Mutating an antibody Fv against a MarR family regulator

The target was a MarR family transcriptional regulator from Burkholderiaceae, with this sequence: MSLYHENFVWPLDMPGLKKLVLCYVAREARLQSSEAELTIREIAFRCGVSDSAVRTYLKELEQDGHITRLVGPGKTVVYRVNLGEAACSA

The starting antibody Fv, numbered sequentially along each chain, was: VH: QVQLVQSGAEVKKPGSSVKVSCKASGYTFTDYKMEWVRQAPGQGLEWMGIIDPEDGDTDYNQRFKGRVTITADESTSTAYMELSSLRSEDTAVYYCARVNSDLSNALDLWGQGTLVTVSS VL: DIVMTQTPLSLSVTPGQPASISCRSSQSLDSEILKGTLHWYLQKPGQSPQLLIYEVSKRASGVPDRFSGSGSGTDFTLKISRVEAEDVGVYYCMQVLRLPRTFGQGTKLEIK

Predicted starting complex, target first:
């Protein structure tokens, strides 16, 4: 769990439900690696949105460079939260 | 006795489609994901996509821009790869390969390969 | 996409001599959660590829101990301590950190 990663999400300009999904992924990220091991079902349950909406938002978040999708064990996926150049410079 | 057996070689015209089958035997088909990899003559390996036969979930290499469709039939333990709108550069040997999650997603079992020749 | 670059692309080795193949990735393959996201395959002449080394350094079943792998980050190496005639073929590294999976270009090993 990482409030550090989550704090970088709040000022981003994006639709509310997409931001909520990113906030949850960022909150679940490990502090050092920025990596979160999550399932679509888990994200959907926690954010109160459909599995289909989660898949769409995660795809958009990856396309926009906010997360990187890595291969997970079994049915899980690992998401690496990208804090961007501003975070690294701060 | 654990093996992946693919369908035979095919000759296709540009603009047509091909569907290659890959029958698994000797193991529980739905326990392992399946990947498809192709190899153009004299060239290296190119990843095409992956399917989880348990639920049909897939991911594709975007280079193919929706021309590839991967499916699985649990009742026959057979995976399929269909490539549409064929071009001459699609001439290759097409492999199916089993993903072993206990080996960090290494491809521990490969089919014999299916040569698809696209010529006008 | 992660680009995998192998060197050399071709190797000619006298039997009994060592061989070394380098594989470099355009991005780090390190992960806290995912271990050993780099594998090696051997494609012998006229055959399908076969798993040789998984998780950077672990030998697949039946692979002789003259094969070893090492590396981390962006730099990985496959070594053959003493090349034998049966080792001829094309060696490929593959990253499994991200989709699409990507392979190195291949290194052709021949006997001198």
């Amino acid at each position: 769990m990482s409030l550090y990663h989550e704090n970088f999400v709040w000022p981003l300009d994006m639709p509310g439900l997409k931001k909520l999904v990113l906030c949850y992924v960022a909150r679940e990220a490990r502090l050092q690696s920025s990596e979160a091991e999550l399932t679509i079902r888990e994200i959907a349950f926690r954010c109160g949105v459909s599995d289909s909406a989660v898949r769409t938002y995660l795809k958009e978040l990856e396309q926009d460079g906010h997360i990187t999708r890595l291969v997970g064990p079994g049915k899980t996926v690992v998401y690496r939260v990208n804090l961007g150049e501003a975070a690294c410079s701060a | 006795q654990v093996q992946l057996v693919q369908s035979g070689a095919e000759v296709k015209k540009p603009g047509s489609s091909v569907k290659v089958s890959c029958k698994a035997s000797g193991y529980t088909f739905t326990d392992y994901k399946m990947e498809w990899v192709r190899q153009a003559p004299g060239q290296g390996l190119e990843w095409m996509g992956i399917i989880d036969p348990e639920d049909g979930d897939t991911d594709y290499n975007q280079r193919f821009k929706g021309r590839v469709t991967i499916t699985a039939d649990e009742s026959t333990s057979t995976a399929y790869m269909e490539l549409s709108s064929l071009r001459s550069e699609d001439t290759a040997v097409y492999y199916c390969a089993r993903v072993n999650s206990d080996l960090s997603n290494a491809l521990d079992l490969w089919g014999q390969g299916t040569l698809v020749t696209v010529s006008s | 996409d992660i680009v995998m670059t192998q060197t050399p692309l071709s190797l000619s080795v006298t039997p009994g001599q060592p061989a070394s193949i380098s594989c470099r990735s355009s991005q780090s393959l390190d992960s806290e959660i995912l271990k050993g996201t780099l594998h090696w395959y051997l494609q012998k002449p006229g055959q399908s590829p076969q798993l040789l080394i998984y998780e950077v350094s672990k030998r697949a079943s039946g692979v002789p101990d003259r094969f070893s792998g090492s590396g981390s980050g962006t730099d990985f190496t496959l070594k053959i301590s003493r090349v034998e005639a049966e080792d001829v073929g094309v060696y490929y590294c593959m990253q499994v950190l991200r989709l699409p999976r990507t392979f190195g270009q291949g290194t052709k090993l021949e006997i001198k």

All structures and binding effects here were computed predictions, and experiments might show something different.

The first trial changed D to E at heavy position 52 and E to P at light position 32. Heavy D52 had formed a salt bridge with target K75, while light E32 had formed one with target R30 and hydrogen bonded to target S33 and, through its backbone, target E35. The predicted effect was strongly negative, and the starting design remained the current lead. No reliable pose emerged, so contacts could not explain the result, although proline's rigid ring and missing amide hydrogen may have suited this loop poorly.

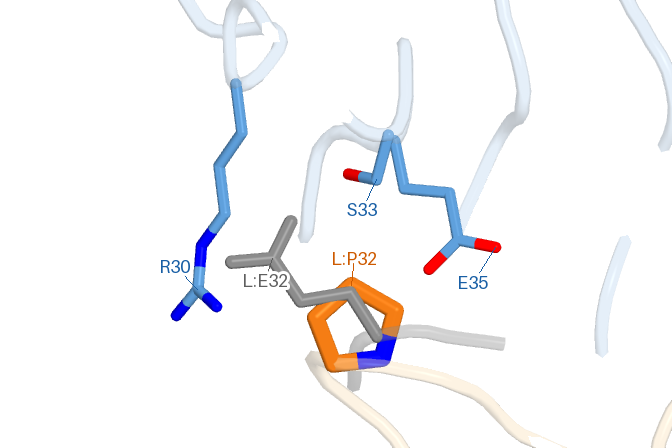
The E to P mutation at light position 32, with the old side chain gray, the new one orange, and target R30, S33 and E35 blue. The close-ups each come from a single predicted structure, whose polar contacts are dashed; the text counts only contacts that most of the models share.

The second trial changed L to V at light position 34 and R to V at light position 98. In CDR-L1, L34 had rested against target L70, V71, G72 and V78; in CDR-L3, R98 had paired with target E62 and lain against T68 and L70. Together the mutations were predicted to strengthen binding, and this variant became the current lead. Light V34 kept target G72 and V78, while light V98 only grazed target T68 through L70. Smaller side chains may have eased the fit against this strand, but the reduced contacts did not explain the gain.

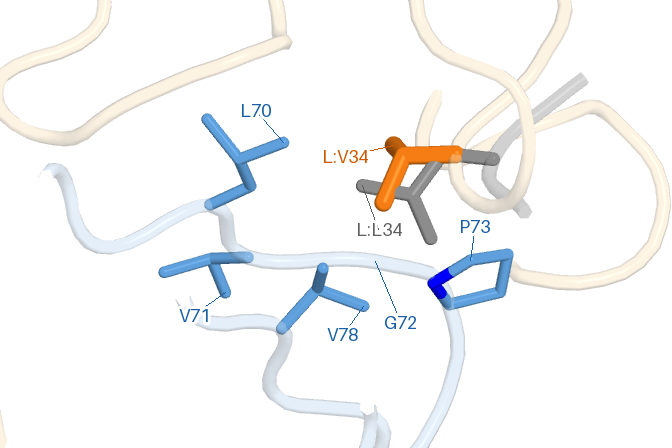
The L to V mutation at light position 34, beside target L70, V71, G72 and V78.

The third trial changed D to Q at heavy position 55 and D to S at light position 30. Heavy D55 had formed a salt bridge with target K75, and the backbone of light D30 had hydrogen bonded to target R80. Predicted binding was essentially unchanged, so neither mutation was kept. Light S30 preserved the backbone bond, which needed no particular side chain. Heavy Q55 made no lasting contact, suggesting that this salt bridge was dispensable.

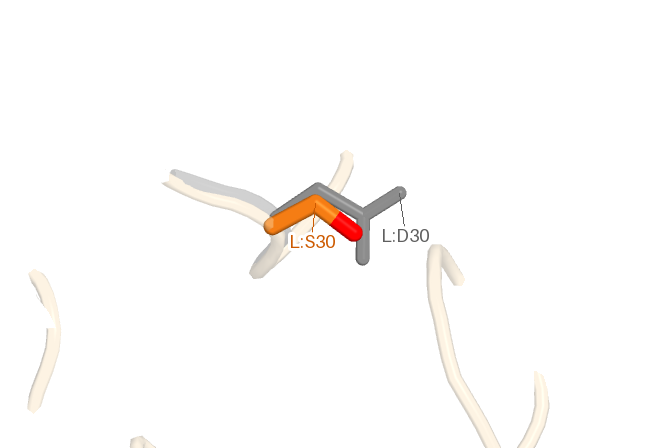
The D to S mutation at light position 30, with no target residue near enough to draw.

The fourth trial changed only I to M at light position 33. The isoleucine had touched target R30, E35, E37 and V78, with a backbone hydrogen bond to E35. The mutation was predicted to stabilize the complex and entered the current lead. Methionine retained those contacts and also reached target A36, while light V34 now met target L70. A longer, unbranched side chain probably followed the surface of these strands more closely.

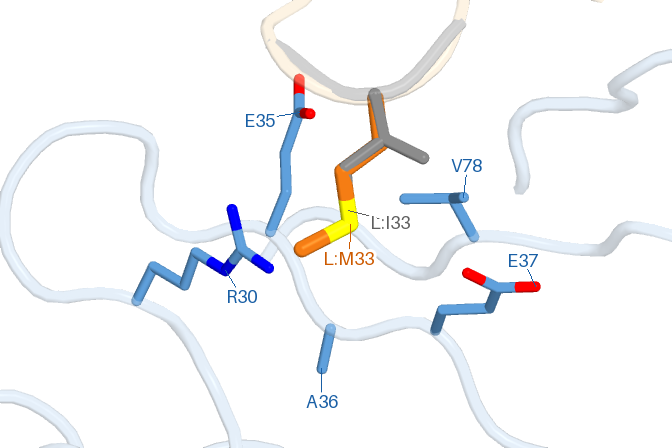
The I to M mutation at light position 33, among target R30, E35, A36, E37 and V78.

The fifth trial combined D to E at heavy position 52, the partner of target K75, with M to S at light position 33, which had spanned target R30, E35 through E37, and V78. The pair was predicted to weaken binding greatly and was discarded. Heavy E52 still formed the salt bridge. Light S33 hydrogen bonded to target E35 but packed only against V78. Lost packing was a plausible cause, although the longer acid at heavy 52 could also have contributed.

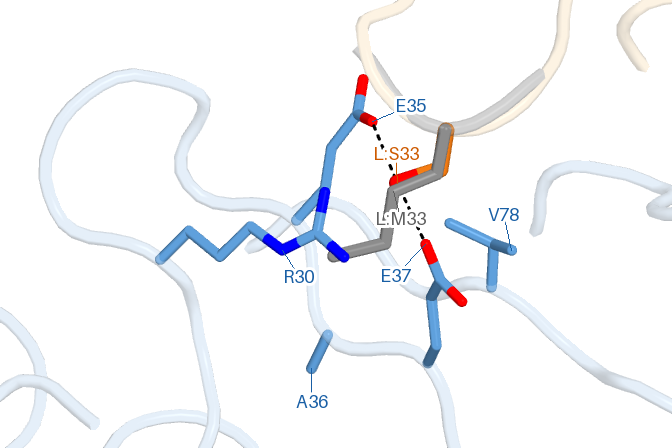
The M to S mutation at light position 33, with target R30, E35, A36, E37 and V78.

The sixth trial changed E to G at light position 32 and M to L at light position 33. The glutamate had engaged target R30 and S33, next to the methionine's patch around target A36. A large loss of binding was predicted, and the current lead stood. Both backbone bonds to target E35 survived, but glycine gave up target R30 and S33, and leucine missed target A36 and E37. Backbone bonding alone was apparently not enough for this loop.

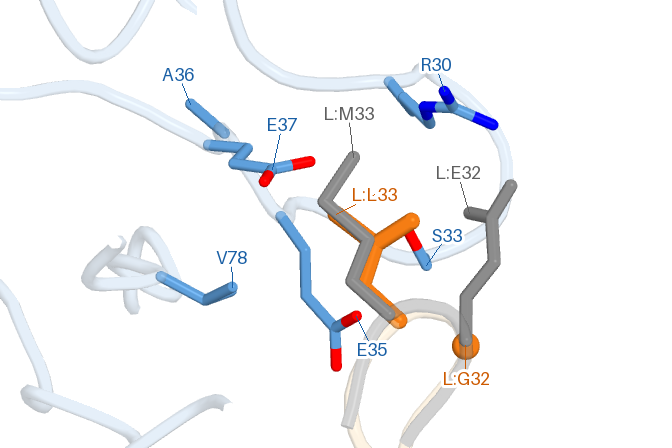
The E to G and M to L mutations at light positions 32 and 33, near target R30, S33, E35 and E37.

The seventh trial changed M to K at light position 33, on that same patch, and R to M at light position 101, which had only brushed target V71. The predicted effect was neutral, and the current lead was retained. Light K33 kept the backbone bond to target E35 and lay against E37 and V78, while light M101 found no stable contact. Lysine's long, unbranched chain may have partly stood in for methionine.

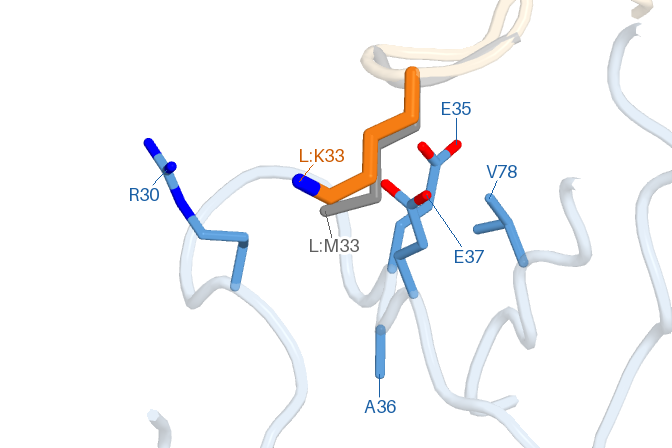
The M to K mutation at light position 33, facing target R30, E35, E37 and V78.

The eighth trial changed E to K at heavy position 54, S to R at heavy position 101 and V to I at light position 98. Heavy S101 had rested on target P73; heavy E54 had marginal contact with target K75, as had light V98 with target T68 through L70. The set was predicted to impair binding severely and was dropped. Heavy R101 reached target P73 and G74, but heavy K33 lost its hydrogen bond to the G74 backbone. Heavy K54 held no contact, and light I98 remained peripheral. Crowding or added positive charge near target K75 may have been responsible.

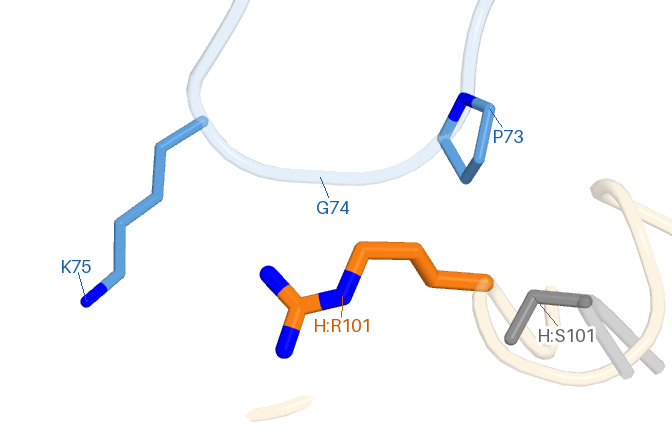
The S to R mutation at heavy position 101, beside target P73, G74 and K75.

The ninth trial changed S to Y at light position 31, E to H at light position 32 and V to L at light position 34. The serine had hydrogen bonded to target E35, the glutamate had held target R30 and S33, and the valine had touched target L70, G72 and V78. These mutations were predicted to destabilize the complex greatly, and none was kept. The pose was too uncertain to assign contacts or single out a cause.

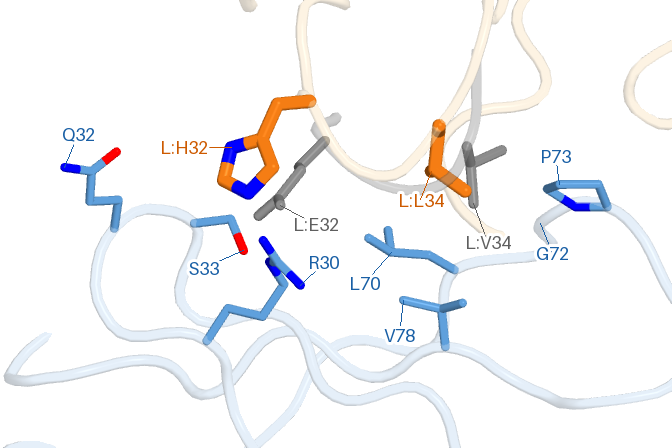
The E to H and V to L mutations at light positions 32 and 34, with target R30, S33, L70 and V78.

The tenth trial changed S to D at light position 31 and E to P at light position 32, residues that had bonded to target E35 and, in the glutamate's case, also to R30 and S33. The predicted effect was sharply negative, leaving the current lead in place. Light D31 paired with target R80 but sat near the acidic target E35, and light P32 kept only packing against target S33. New heavy-chain contacts appeared with target R55 and K59 as others with P73 and G74 vanished, suggesting that the Fv had shifted once its CDR-L1 anchor loosened.

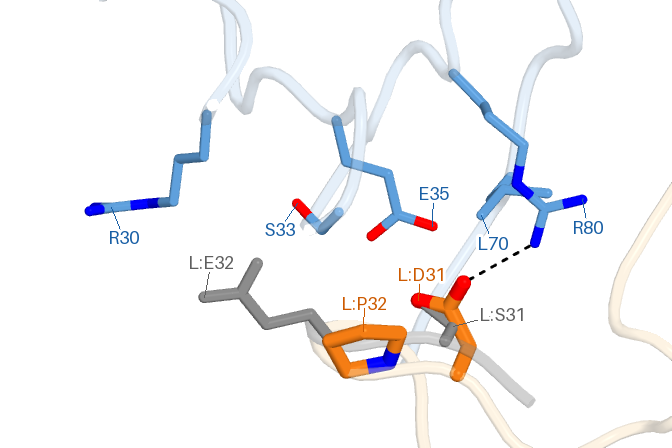
The S to D and E to P mutations at light positions 31 and 32, near target R30, S33, E35 and R80.

The eleventh trial changed S to G at heavy position 101, L to Y at light position 97 and R to M at light position 101. The serine had touched target P73, the leucine had lain on target L70 with a backbone bond to V71, and the arginine had skimmed V71. Binding was predicted to weaken greatly, so the variant was set aside. Light Y97 kept its predecessor's contacts and hydrogen bonded to target R80, while light D30 lost its own bond there. Light M101 met target V71, and heavy G101 lost target P73. The bulky tyrosine may have displaced CDR-L1, though the glycine could also have mattered.

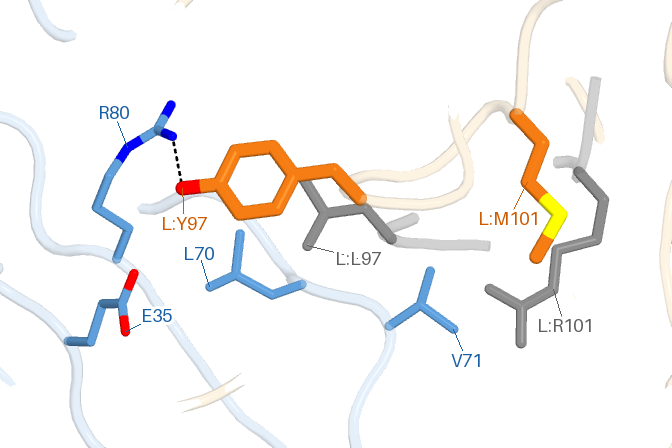
The L to Y and R to M mutations at light positions 97 and 101, with target L70, V71 and R80.

The twelfth trial changed D to R at heavy position 59, L to E at light position 99 and R to M at light position 101. Heavy D59 had been in faint contact with target R69, while light L99 had packed against target V71 and light R101 had grazed it. The combination was predicted to improve binding and became the current lead. Light E99 formed a salt bridge with target R69, and both it and light M101 lay against target V71. Heavy R59 packed against target R69 despite their like charges. The new salt bridge probably helped, but no variant isolated it.

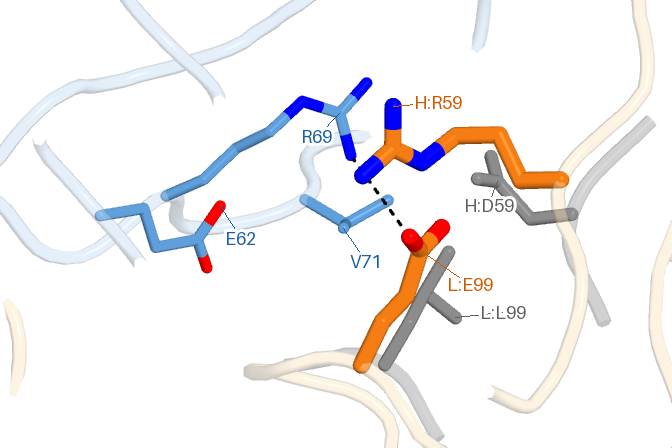
The L to E mutation at light position 99 and D to R at heavy position 59, near target E62, R69 and V71.

The thirteenth trial changed D to N at heavy position 55, R to T at heavy position 59 and L to D at light position 97. These had contacted target K75, R69, and L70 with V71, respectively. The complex was predicted to be much less stable, and the mutations were rejected. No dependable pose was available to show why, although placing a charge against the hydrophobic target L70 may have been costly.

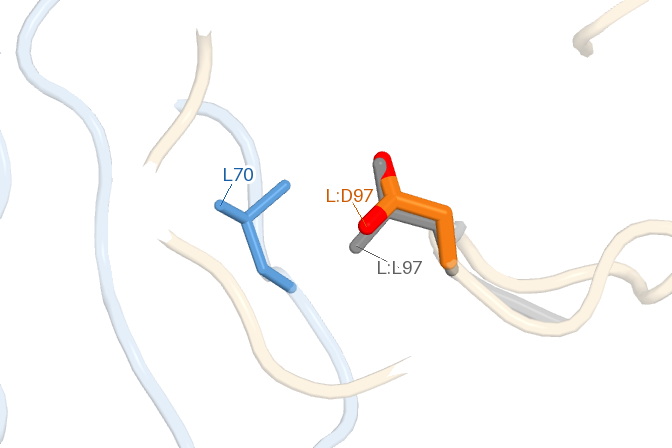
The L to D mutation at light position 97 beside target L70, with the variant overlaid on the earlier design's pose.

The fourteenth trial changed D to T at heavy position 55, S to D at heavy position 101 and N to G at heavy position 105. The aspartate had paired with target K75, the serine had touched target P73, and the asparagine had hydrogen bonded to the backbone of target G72. The predicted effect was strongly negative, and nothing was carried forward. Heavy D101 kept target P73 and bonded to the G74 backbone, but heavy T55 and G105 were disengaged. Since the heavy 55 salt bridge had seemed expendable earlier, the CDR-H3 mutations at 101 and 105 were the likelier cause.

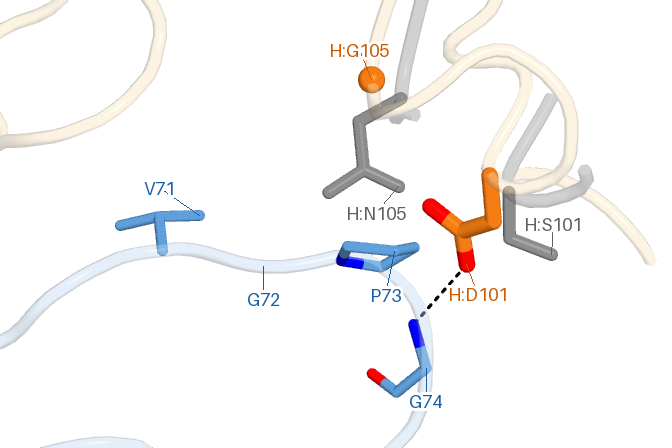
The S to D and N to G mutations at heavy positions 101 and 105, along target V71 through G74.

The fifteenth trial changed D to K at heavy position 52 and S to K at light position 31, the partners of target K75 and E35, respectively. The lysines were predicted to impair binding severely and were not retained. Heavy positions 52, 54 and 55 all lost their salt bridges to target K75, and heavy K33 lost target G74. Light K31 touched target L70 but lay near target R80. Charge repulsion at both sites was a likely explanation.

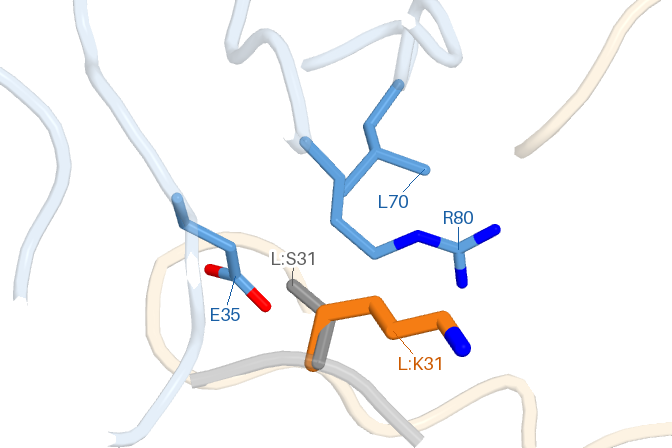
The S to K mutation at light position 31, among target E35, L70 and R80.

The sixteenth trial changed only N to I at heavy position 105, whose asparagine had bonded to the backbone of target G72. This was predicted to destabilize the complex greatly, so the asparagine stayed. Isoleucine packed against target V71 and P73, but the G72 bond disappeared, as did that between heavy K33 and target G74. Hydrophobic contact apparently could not replace polar partners for this stretch of backbone.

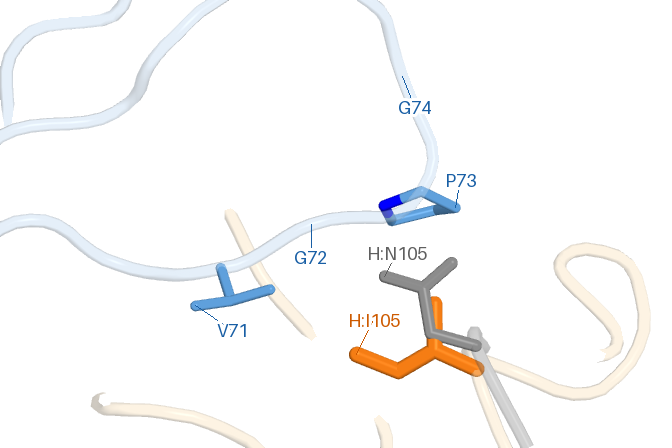
The N to I mutation at heavy position 105, beside target V71 through G74.

The seventeenth trial changed E to Y at light position 32, the salt-bridge partner of target R30, and V to W at light position 96, which had scarcely reached target V71. Much weaker binding was predicted, and the current lead was unchanged. Light Y32 still lay against target R30 and S33, but traded the salt bridge for a hydrogen bond and lost the bond to S33. Light W96 met target V71 while light M101 lost it. Either the missing charge or crowding by tryptophan could have accounted for the decline.

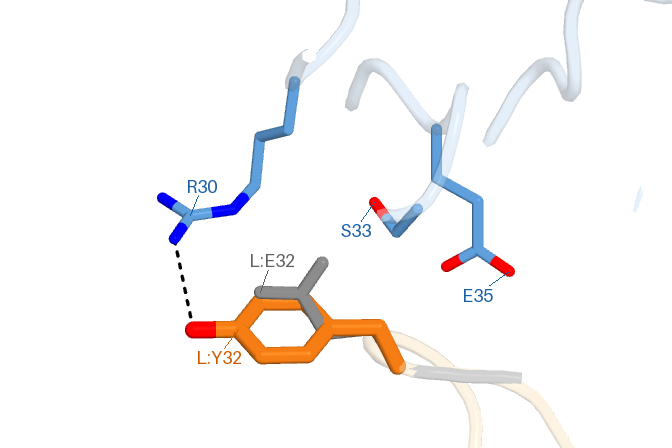
The E to Y mutation at light position 32, with target R30, S33 and E35.

The best design overall came from the twelfth trial and was predicted to bind far better than the start. It carried heavy R59 and light M33, V34, V98, E99 and M101, giving this sequence: VH: QVQLVQSGAEVKKPGSSVKVSCKASGYTFTDYKMEWVRQAPGQGLEWMGIIDPEDGDTRYNQRFKGRVTITADESTSTAYMELSSLRSEDTAVYYCARVNSDLSNALDLWGQGTLVTVSS VL: DIVMTQTPLSLSVTPGQPASISCRSSQSLDSEMVKGTLHWYLQKPGQSPQLLIYEVSKRASGVPDRFSGSGSGTDFTLKISRVEAEDVGVYYCMQVLVEPMTFGQGTKLEIK

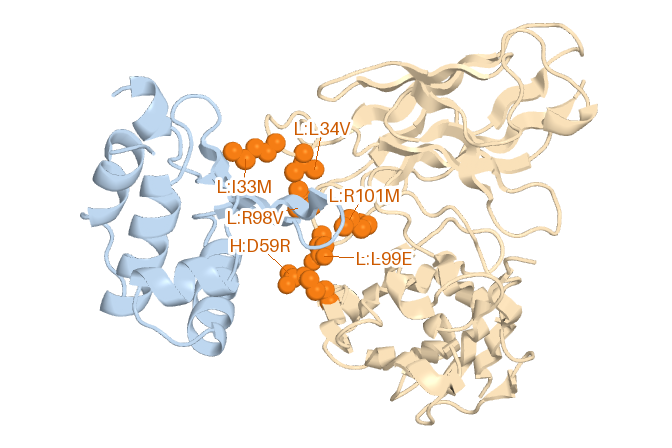
The whole final complex, with the target pale blue, the binder pale orange, and side chains that differ from the start as orange spheres.

The predictions favored a light chain that fitted closely against the target's strands. This meant a small hydrogen-bonding residue at light 31 for target E35, glutamate at light 32 for target R30 and S33, and a long, unbranched side chain at light 33, where methionine gave the only gain traced to a single mutation. Around target L70 and V71, they favored moderately sized hydrophobic residues at light 34, 97, 98 and 101, with an acid at light 99 and arginine at heavy 59 facing target R69, although these preferences rested on combined mutations.

On the heavy chain, the predictions favored polar partners for target G72 through K75: N105 and K33 for the backbone, a small S101 against target P73, and an acidic cluster at 52, 54 and 55 for target K75, of which D55 seemed replaceable. Disfavored designs put positive charge into that cluster, removed the hydrogen bond at heavy 105, replaced light S31 or E32, shortened light 33, or placed aromatic bulk at light 96 or 97 or a charge at light 97.